The surface this nanobody covers runs along the target's N-terminal loop and first strand, with an acidic loop on one side and a largely hydrophobic patch on the other. The target is a bacterial gamma-butyrobetaine hydroxylase-like N-terminal domain-containing protein.

Target sequence: MEKHIPVEINHVKAQRLVRITWDDGHVGDYPLEHLRGYCPCALCQGHDAALGTKFISVPGVGLQTIAPVGNYAVEFHWQDGHSTGIYSYDYLRSLCPCAACVSEQESE

Starting binder: QVQLQESGGGLVQAGGSLRLSCAASERIEYFNAMGWYRQAPGKEREFVATITSDGRTRYADSVKGRFTISRDNAKNTVYLQMNSLKPEDTAVYYCAAFGWRGYTFYSYWGQGTQVTVSS

Modelled complex:
Amino acid sequence: MEKHIPVEINHVKAQRLVRITWDDGHVGDYPLEHLRGYCPCALCQGHDAALGTKFISVPGVGLQTIAPVGNYAVEFHWQDGHSTGIYSYDYLRSLCPCAACVSEQESE
Amino acid sequence: QVQLQESGGGLVQAGGSLRLSCAASERIEYFNAMGWYRQAPGKEREFVATITSDGRTRYADSVKGRFTISRDNAKNTVYLQMNSLKPEDTAVYYCAAFGWRGYTFYSYWGQGTQVTVSS
């Protein structure tokens, strides 16, 4: 996976997604349930799980805040009170749900 | 308010070189990344190169091997060395900086500098 950086990060409330524009011009639209479901924290993934391998369904989840973590990651503060996942920009790029990104991941 | 000032543009023959500079009004090590974008007449602005605060670089495919982005934190300046220039590199080149201020992710842009490559 090539390493990219965000140049725009927006919570698009009406569409219930986070939109990230990357430095190569790629735009990723991340539904809130997608982000919450792939929360990388130990509580969501278990201590033995590989990063990003376990999806947890939290239908209708709301997002309160996106907060920076250093210059390499964000955390999402969810309306259900969950906020312990640290989503690196590398991880977020790997989670992009668009057809091209999903196809690239499946060919590995 | 962050201000970015580009310099170093001009007219150059194909095959030639230019070095663009972008001076920032604040410490550049505190942005998540800085970069160069360009816009030719009648075209949308397009990505050229970025450099992160930890020094990782990325380039558009059209400029790989010809352009090099670098930074000098002591001078608060980012550079774009452009070699082997082609007429299709003709554009206004914009410096950009990206990062968080509190809980908002901001993009800051310079006013641009013209690069014209004659054949």
């Amino acid at each position: 996976m090539e390493k990219h950086i965000p140049v725009e990060i927006n919570h698009v409330k009406a569409q219930r997604l986070v939109r990230i524009t990357w430095d190569d011009g790629h735009v990723g639209d991340y539904p809130l349930e997608h982000l919450r479901g792939y929360c990388p924290c130990a509580l969501c993934q278990g201590h033995d799980a590989a990063l990003g391998t376990k999806f947890i369904s939290v239908p209708g989840v709301g997002l309160q805040t996106i907060a920076p973590v250093g210059n390499y990651a964000v955390e999402f503060h969810w309306q259900d009170g969950h906020s312990t996942g640290i989503y690196s920009y590398d991880y977020l790029r790997s989670l992009c749900p668009c057809a091209a990104c999903v196809s690239e991941q499946e060919s590995e | 308010q962050v201000q970015l000032q580009e310099s170093g543009g001009g007219l150059v023959q194909a095959g030639g070189s230019l070095r663009l500079s972008c001076a920032a009004s604040e410490r550049i090590e505190y942005f998540n990344a800085m970069g160069w974008y360009r816009q030719a007449p009648g075209k949308e602005r397009e990505f050229v190169a970025t450099i992160t605060s930890d020094g990782r670089t990325r380039y558009a495919d059209s400029v790989k091997g010809r352009f090099t982005i670098s930074r000098d934190n002591a001078k608060n300046t980012v550079y774009l060395q452009m070699n082997s220039l082609k007429p299709e590199d003709t554009a206004v080149y914009y410096c950009a900086a990206f990062g968080w201020r509190g809980y908002t992710f901001y993009s800051y842009w310079g006013q641009g500098t013209q690069v014209t490559v004659s054949s």

All structures and binding changes here are computed predictions, not measurements. Numbering is sequential along each chain rather than by an antibody scheme. Every swap is in the binder, and the residues it touches are the target's. Each variant is built on, and compared with, the best design so far.

## Variant 1

Q: Ser53 in CDR2 hydrogen-bonds to target Asn71. In CDR3, Trp100 rests against Ile9, Ile66, Pro68 and Val74 and hydrogen-bonds to Tyr89, while Phe105 covers Pro6 through Ile9. Would Ser53→Asn, Trp100→Met and Phe105→Met disrupt binding?

A: Yes, predicted binding falls sharply, and the binder cannot be placed reliably. Losing two broad aromatic surfaces is a plausible cause, though the swaps cannot be separated.

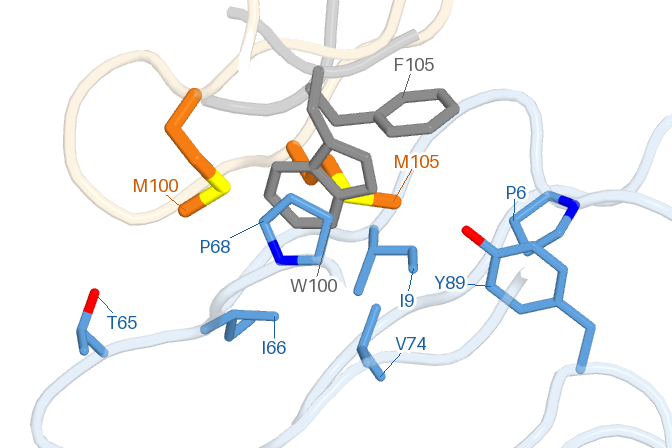
Phe105→Met and Trp100→Met near target Pro6, Ile9, Pro68 and Tyr89, with old side chains gray, new ones orange and target residues blue. Throughout, dashed lines are the polar contacts of just the one model drawn; the description keeps to bonds found in a majority of the models.

## Variant 2

Q: Arg58 in CDR2 forms salt bridges with target Glu2 and Asp23 and a hydrogen bond with His4. Would Arg58→Asn give a stronger or weaker binder?

A: Stronger, by prediction, and the swap is carried forward. Asn58 hydrogen-bonds to His4 and Asp23, and binder Tyr37 gains a bond to the Asp23 backbone. These bonds may make up for the lost salt bridges.

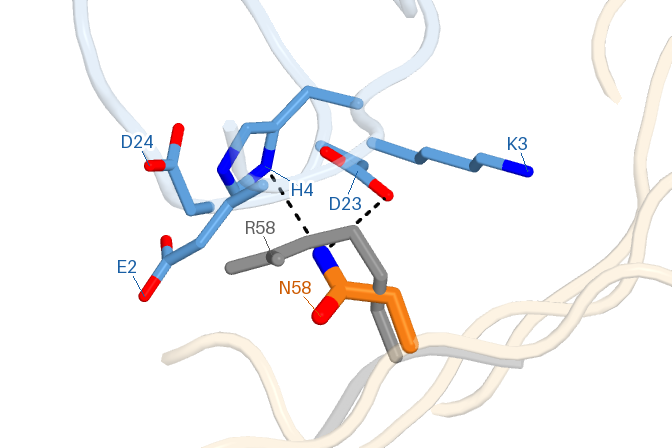
Arg58→Asn beside target Glu2, His4 and Asp23.

## Variant 3

Q: Thr52 in CDR2 grazes target Ile5, and Trp100 occupies the hydrophobic patch. Are Thr52→Trp and Trp100→Phe worth making?

A: Probably not; binding is predicted to drop steeply. Trp52 lies against Lys3, His4 and Ile5, but Phe100 loses Ile66 and the Tyr89 bond. The smaller ring, lacking tryptophan's NH, may be responsible, as may the bulk at 52.

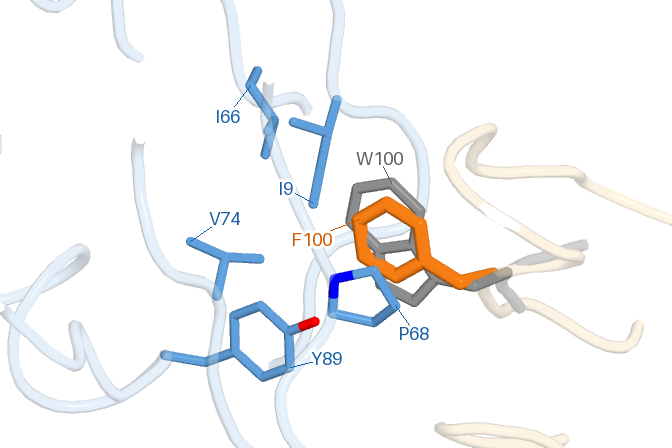
Trp100→Phe among target Ile9, Ile66, Pro68, Val74 and Tyr89.

## Variant 4

Q: Thr52 grazes target Ile5. In CDR3, Phe98 leans on Val7, and Thr104 has no steady partner. Is the effect of Thr52→Ala, Phe98→His and Thr104→Glu on affinity positive, negative or null?

A: Positive in the prediction, so all three are kept. His98 stays against Val7 and hydrogen-bonds to its backbone, which phenylalanine's ring cannot do. Ala52 touches little and Glu104 nothing steadily. Binder Asn32, in CDR1, shifts from Asn71 to Ile5 and the Pro6 backbone. The added backbone bonds may explain the gain, but no single swap can claim it.

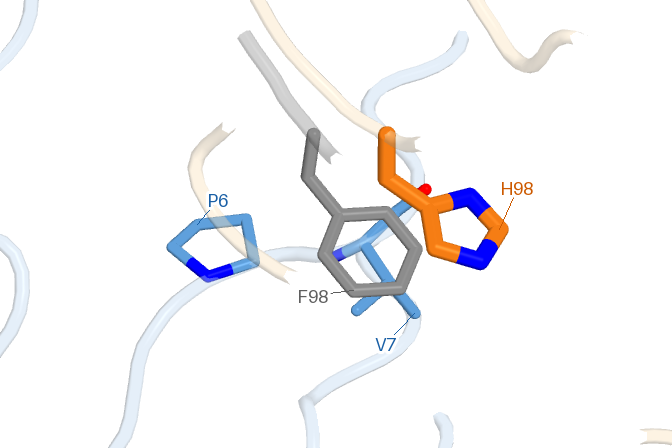
Phe98→His beside target Pro6 and Val7.

## Variant 5

Q: Arg56 in CDR2 bonds to the target's Lys3 backbone and pairs with Asp23, while His98 bonds to the Val7 backbone. Do Arg56→Lys and His98→Phe make a gain-of-binding variant?

A: No, a large loss is predicted. The new side chains still touch Lys3 and Val7, but both hydrogen bonds and the salt bridge vanish, as do binder Asn32's contacts with Ile5 and Pro6. Packing alone seems a poor substitute.

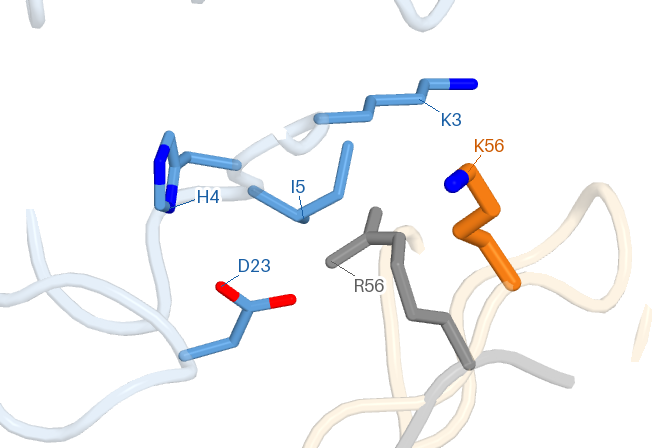
Arg56→Lys near target Lys3 and Asp23.

## Variant 6

Q: Phe105 lies along target Pro6 through Ile9. Would Phe105→Val disrupt binding?

A: No, modelled binding looks undisturbed, though the swap is not kept. Val105 gives up Pro6 but retains Val7 through Ile9 and adds a backbone-to-backbone bond with Ile9. Binder Trp100 loses its Tyr89 bond. Valine, hydrophobic and suited to strands, apparently covers enough.

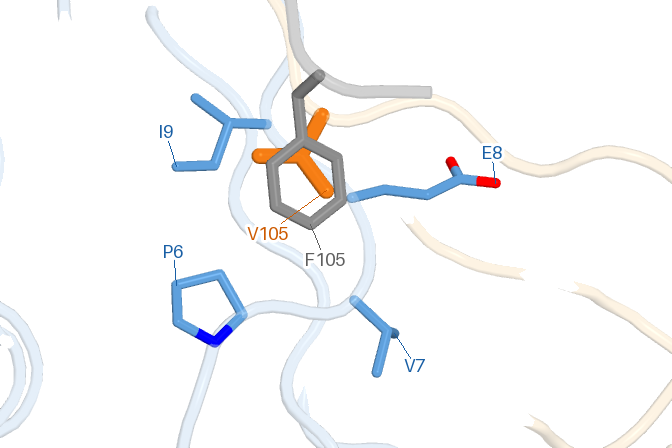
Phe105→Val along target Pro6, Val7, Glu8 and Ile9.

## Variant 7

Q: Tyr103 in CDR3 rests on target Ala67 and Pro68. With Tyr103→Ser, would you call the binder stronger or weaker?

A: Neither; the prediction is comparable, and tyrosine stays. Ser103 only brushes Ile66 and Pro68, suggesting that the ring's contacts contribute little.

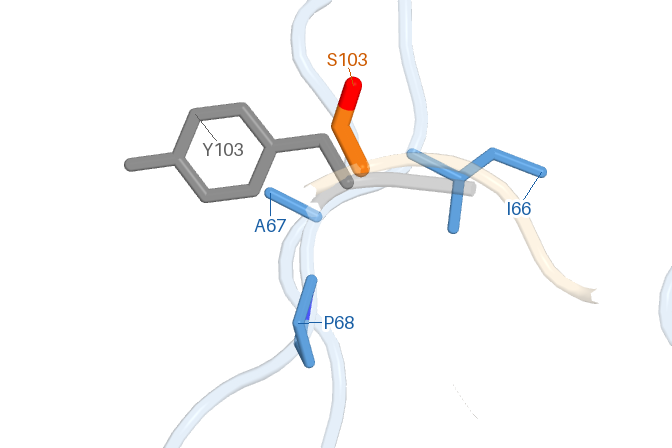
Tyr103→Ser beside target Ile66, Ala67 and Pro68.

## Variant 8

Q: Thr50 in CDR2 sits against target Asp23 and bonds to its backbone, while Ala52 skims Ile5 and Asp23. Are Thr50→Arg and Ala52→Asp worthwhile?

A: Probably not; predicted binding falls heavily, with no dependable pose. Arginine may be too long for threonine's place, and aspartate may repel Asp23.

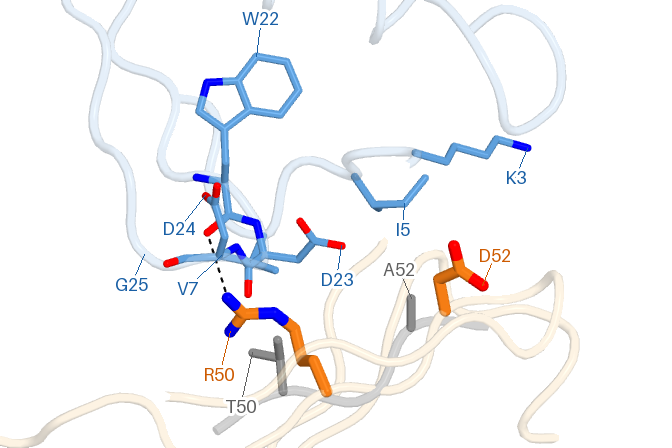
Thr50→Arg and Ala52→Asp near target Ile5, Asp23 and Asp24.

## Variant 9

Q: Asn58 hydrogen-bonds to target Asp23 and touches Asp24, while Tyr106 in CDR3 has no steady contact. Is the effect of Asn58→Lys and Tyr106→Glu positive, negative or null?

A: Positive for computed affinity, and both are carried forward. Lys58 forms salt bridges with Glu2 and Asp23 and hydrogen-bonds to His4 and the Lys3 backbone. Glu106 finds no partner. A flexible cation suits this acidic site, although its share of the gain is not isolated. Charge alone is an unlikely explanation, since asparagine outperforms arginine in variant 2.

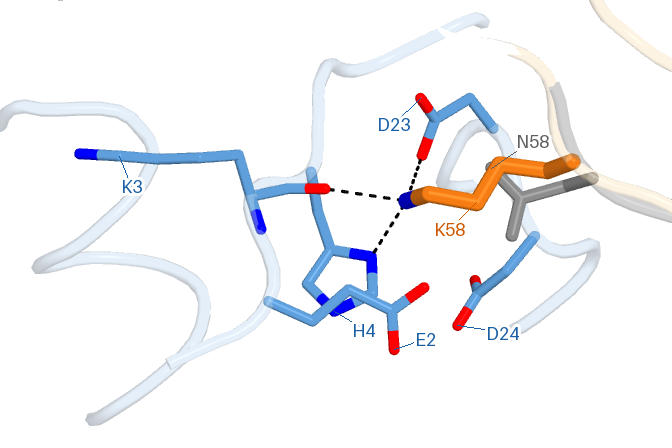
Asn58→Lys among target Glu2, Lys3, His4, Asp23 and Asp24.

## Variant 10

Q: Tyr103 now touches target Thr65 as well as Ala67 and Pro68. Does Tyr103→Ser count as a gain-of-binding variant in this setting?

A: No, it is predicted to be neutral and is not kept. Serine again just skims Ile66 and Pro68, so the Thr65 contact also appears dispensable.

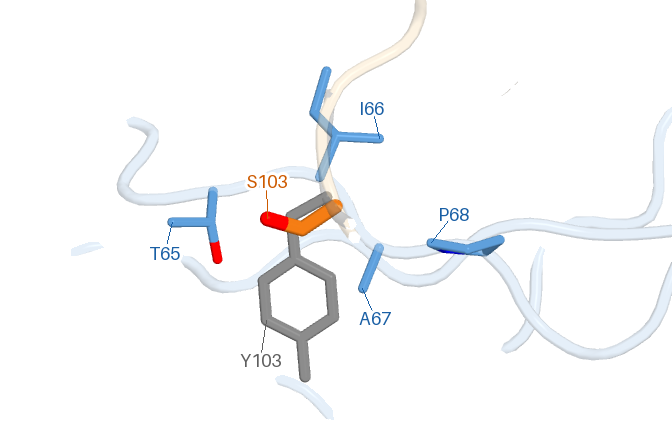
Tyr103→Ser near target Thr65, Ile66, Ala67 and Pro68.

## Variant 11

Q: Would Tyr103→Arg, replacing the ring on target Thr65, Ala67 and Pro68 with a charged chain, disrupt binding?

A: No, expected binding holds level, and tyrosine remains. Arg103 makes glancing contact with Ile66, Ala67, Pro68 and His77, probably leaving its charge exposed to water.

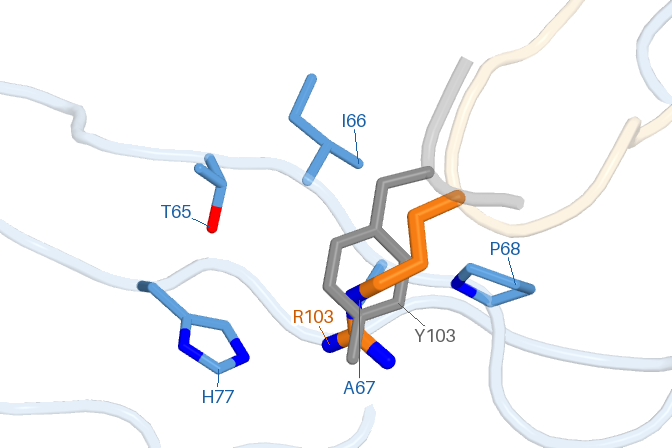
Tyr103→Arg near target Thr65 through Pro68 and His77.

## Variant 12

Q: Lys58 pairs with target Glu2 and Asp23, Tyr103 rests by Pro68, and Phe105 covers Pro6 through Ile9. Would Lys58→Asp, Tyr103→Phe and Phe105→Ala leave the binder stronger or weaker?

A: Much weaker, by prediction, and no trustworthy pose emerges. Aspartate probably repels the acidic site, while alanine offers the strand little surface. Position 103, tolerant elsewhere, is a less likely cause.

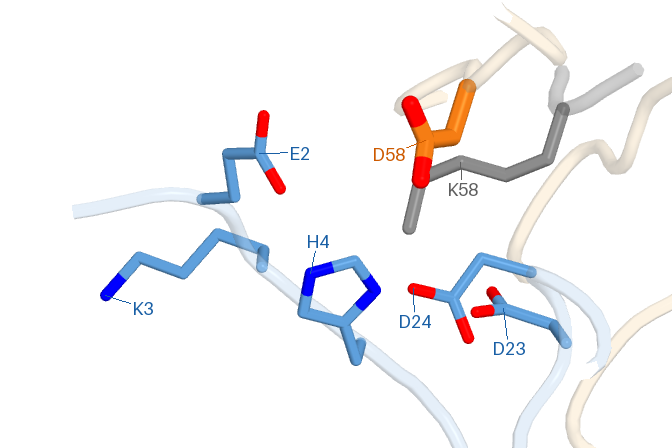
Lys58→Asp near target Glu2, Asp23 and Asp24.

## Variant 13

Q: Arg56 bonds to the target's Lys3 backbone, Tyr103 touches Thr65, Ala67 and Pro68, and Phe105 lines the first strand. Are Arg56→Asn, Tyr103→Ile and Phe105→Ile worth it?

A: Probably not; a steep fall in binding is expected. Ile105 keeps the strand contacts, but Asn56 and Ile103 hardly reach the target. Binder Asn32 lets go of Ile5 and Pro6, and Lys58 loses its Glu2 salt bridge. Given the neutral single swaps at 103 and 105, shortening residue 56 is the leading suspect.

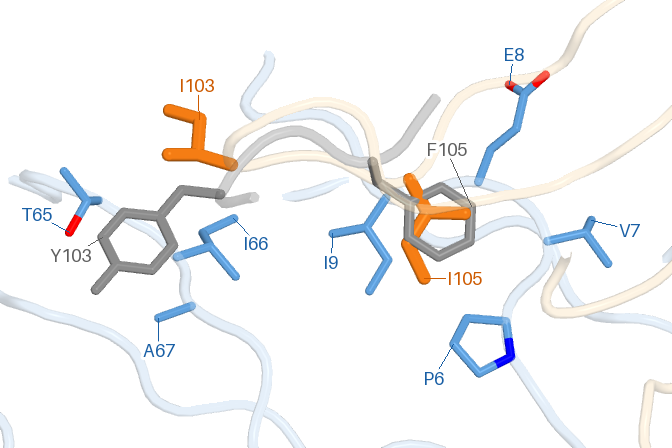
Phe105→Ile and Tyr103→Ile beside target Pro6 through Ile9 and Thr65 through Ala67.

## Variant 14

Q: Trp100 fills the target's hydrophobic patch, and nearby Gly102 grazes Pro68. Is the effect of Trp100→Met and Gly102→Glu positive, negative or null?

A: Strongly negative for predicted affinity. Neither new residue holds a steady contact, and binder Phe105 takes up Pro68 and Val74. Methionine may be too slender to replace the indole, and losing glycine may also reshape the loop.

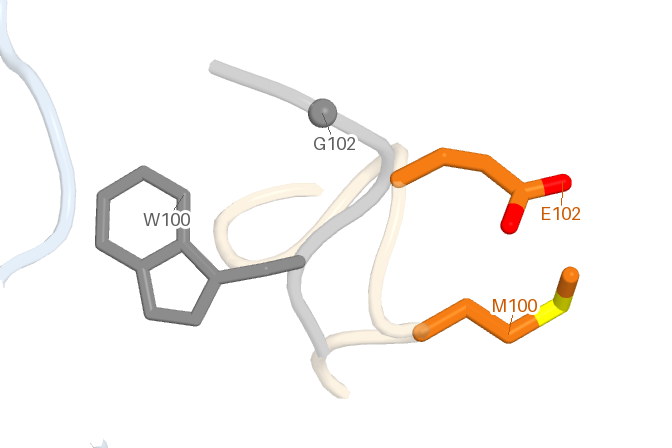
Trp100→Met and Gly102→Glu, with the old binder laid onto the new pose and no target residue close enough to draw.

## Variant 15

Q: Tyr103 lies over target Thr65, Ala67 and Pro68. Should Tyr103→Lys be considered a gain-of-binding variant?

A: No, computed binding is about the same, and the best design so far stands. Lys103 only brushes Ile66 and Pro68, consistent with a permissive position at the interface's edge.

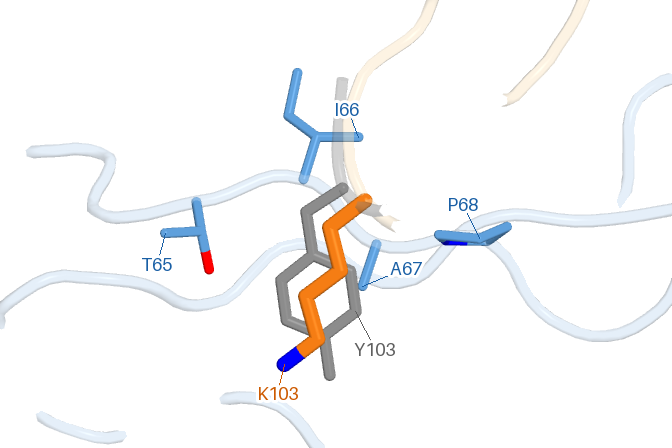
Tyr103→Lys beside target Thr65 through Pro68.

## Variant 16

Q: Arg56 holds the target's Lys3 backbone, and Trp100 spans the hydrophobic patch. Would Arg56→Asp and Trp100→Met disrupt binding?

A: Yes, severe disruption is predicted. Asp56 puts a negative charge near Asp23, Met100 again finds no steady contact, and binder Lys58 loses its Glu2 salt bridge. Repulsion and lost hydrophobic packing could both contribute.

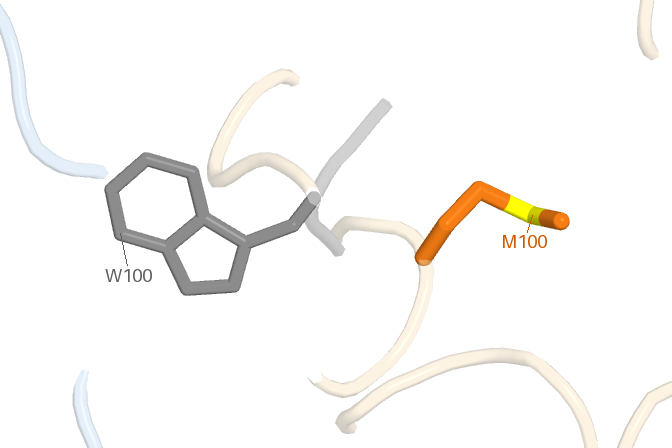
Trp100→Met, with the old binder overlaid on the new pose and no target residue near enough to show.

## Variant 17

Q: Thr50 bonds to the target's Asp23 backbone, and Tyr103 covers Thr65, Ala67 and Pro68. Would Thr50→Arg and Tyr103→Leu make a stronger or weaker binder?

A: Far weaker, as modelled. Arg50 keeps the bond and reaches Val7, and Leu103 touches Ala67. However, binder framework residue Phe47 loses Asp23, Asp24 and Gly25. Arginine's bulk may push it off the acidic loop, despite a seemingly suitable charge.

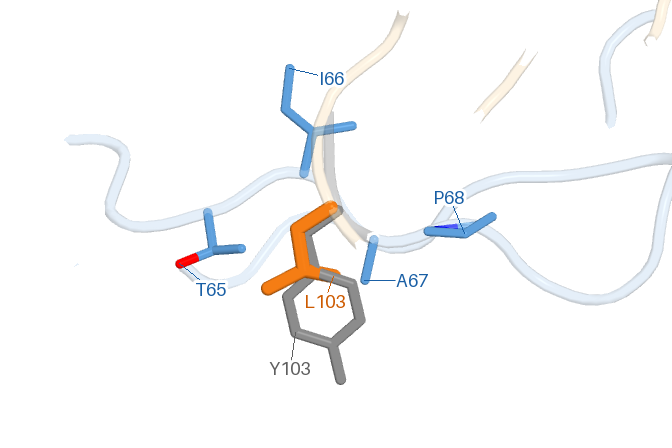
Tyr103→Leu near target Thr65 through Pro68.

## Variant 18

Q: Lys58 bridges target Glu2 and Asp23, and Phe105 lies along Pro6 through Ile9. Are Lys58→Ile and Phe105→Ser worth making?

A: Probably not; predicted binding drops greatly, and the pose is too uncertain to read. Both plausibly mismatch their sites, with a hydrophobic residue facing charges and a small polar one replacing a ring.

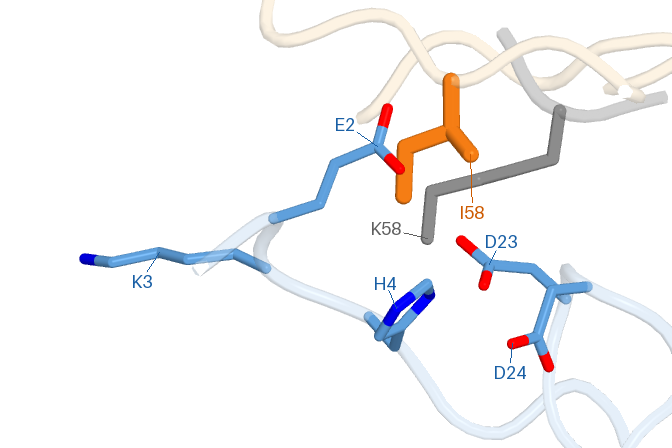
Lys58→Ile near target Glu2, His4 and Asp23.

## Variant 19

Q: Ala52 skims target Ile5 and Asp23, Lys58 pairs with Glu2 and Asp23, and Glu104 has no steady partner. Is the effect of Ala52→Thr, Lys58→His and Glu104→Thr positive, negative or null?

A: Negative; predicted affinity falls. Thr52 rests on Ile5, and Thr104 stays free. His58 hydrogen-bonds to Glu2 but forms no salt bridges, and binder Asn32 loses Ile5 and Pro6. The thinner polar network may explain the decline.

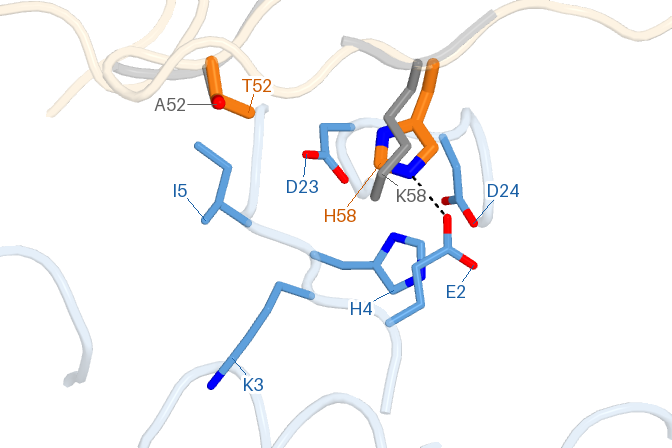
Lys58→His and Ala52→Thr near target Glu2, His4, Ile5 and Asp23.

## What this target wants

The best design overall is variant 9, carrying Thr52→Ala, Arg58→Lys (by way of asparagine), Phe98→His, Thr104→Glu and Tyr106→Glu. Its predicted binding is far better than the starting binder's, and its interface is modelled with confidence.

Final binder: QVQLQESGGGLVQAGGSLRLSCAASERIEYFNAMGWYRQAPGKEREFVATIASDGRTKYADSVKGRFTISRDNAKNTVYLQMNSLKPEDTAVYYCAAHGWRGYEFESYWGQGTQVTVSS

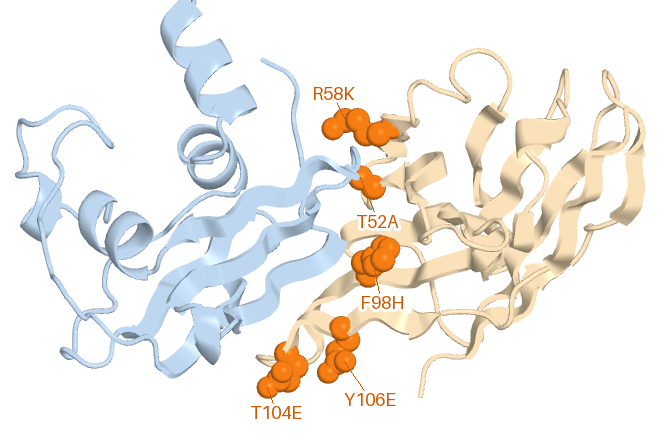
The whole final complex, with the target pale blue, the binder pale orange and side chains that differ from the start as orange spheres.

On the hydrophobic side, the predictions favor tryptophan at binder position 100. Every variant replacing it fares far worse, though always alongside other swaps. Along the first strand, they favor a hydrophobic residue at 105, either phenylalanine or valine, and side chains that hydrogen-bond to the target backbone, as binder Asn32, His98 and Ser107 do.

Around the target's N-terminus and acidic loop, they favor binder Phe47, compact residues at 50 and 52, arginine at 56, and a hydrogen-bond donor at 58, with lysine in the best combination. Position 103 accepts serine, arginine or lysine without predicted gain or loss, and 104 and 106 make no steady contact in the final design.

Judging from combined swaps, the predictions disfavor aspartate at 52, 56 or 58, bulky residues at 50 or 52, smaller residues at 100, and alanine or serine at 105.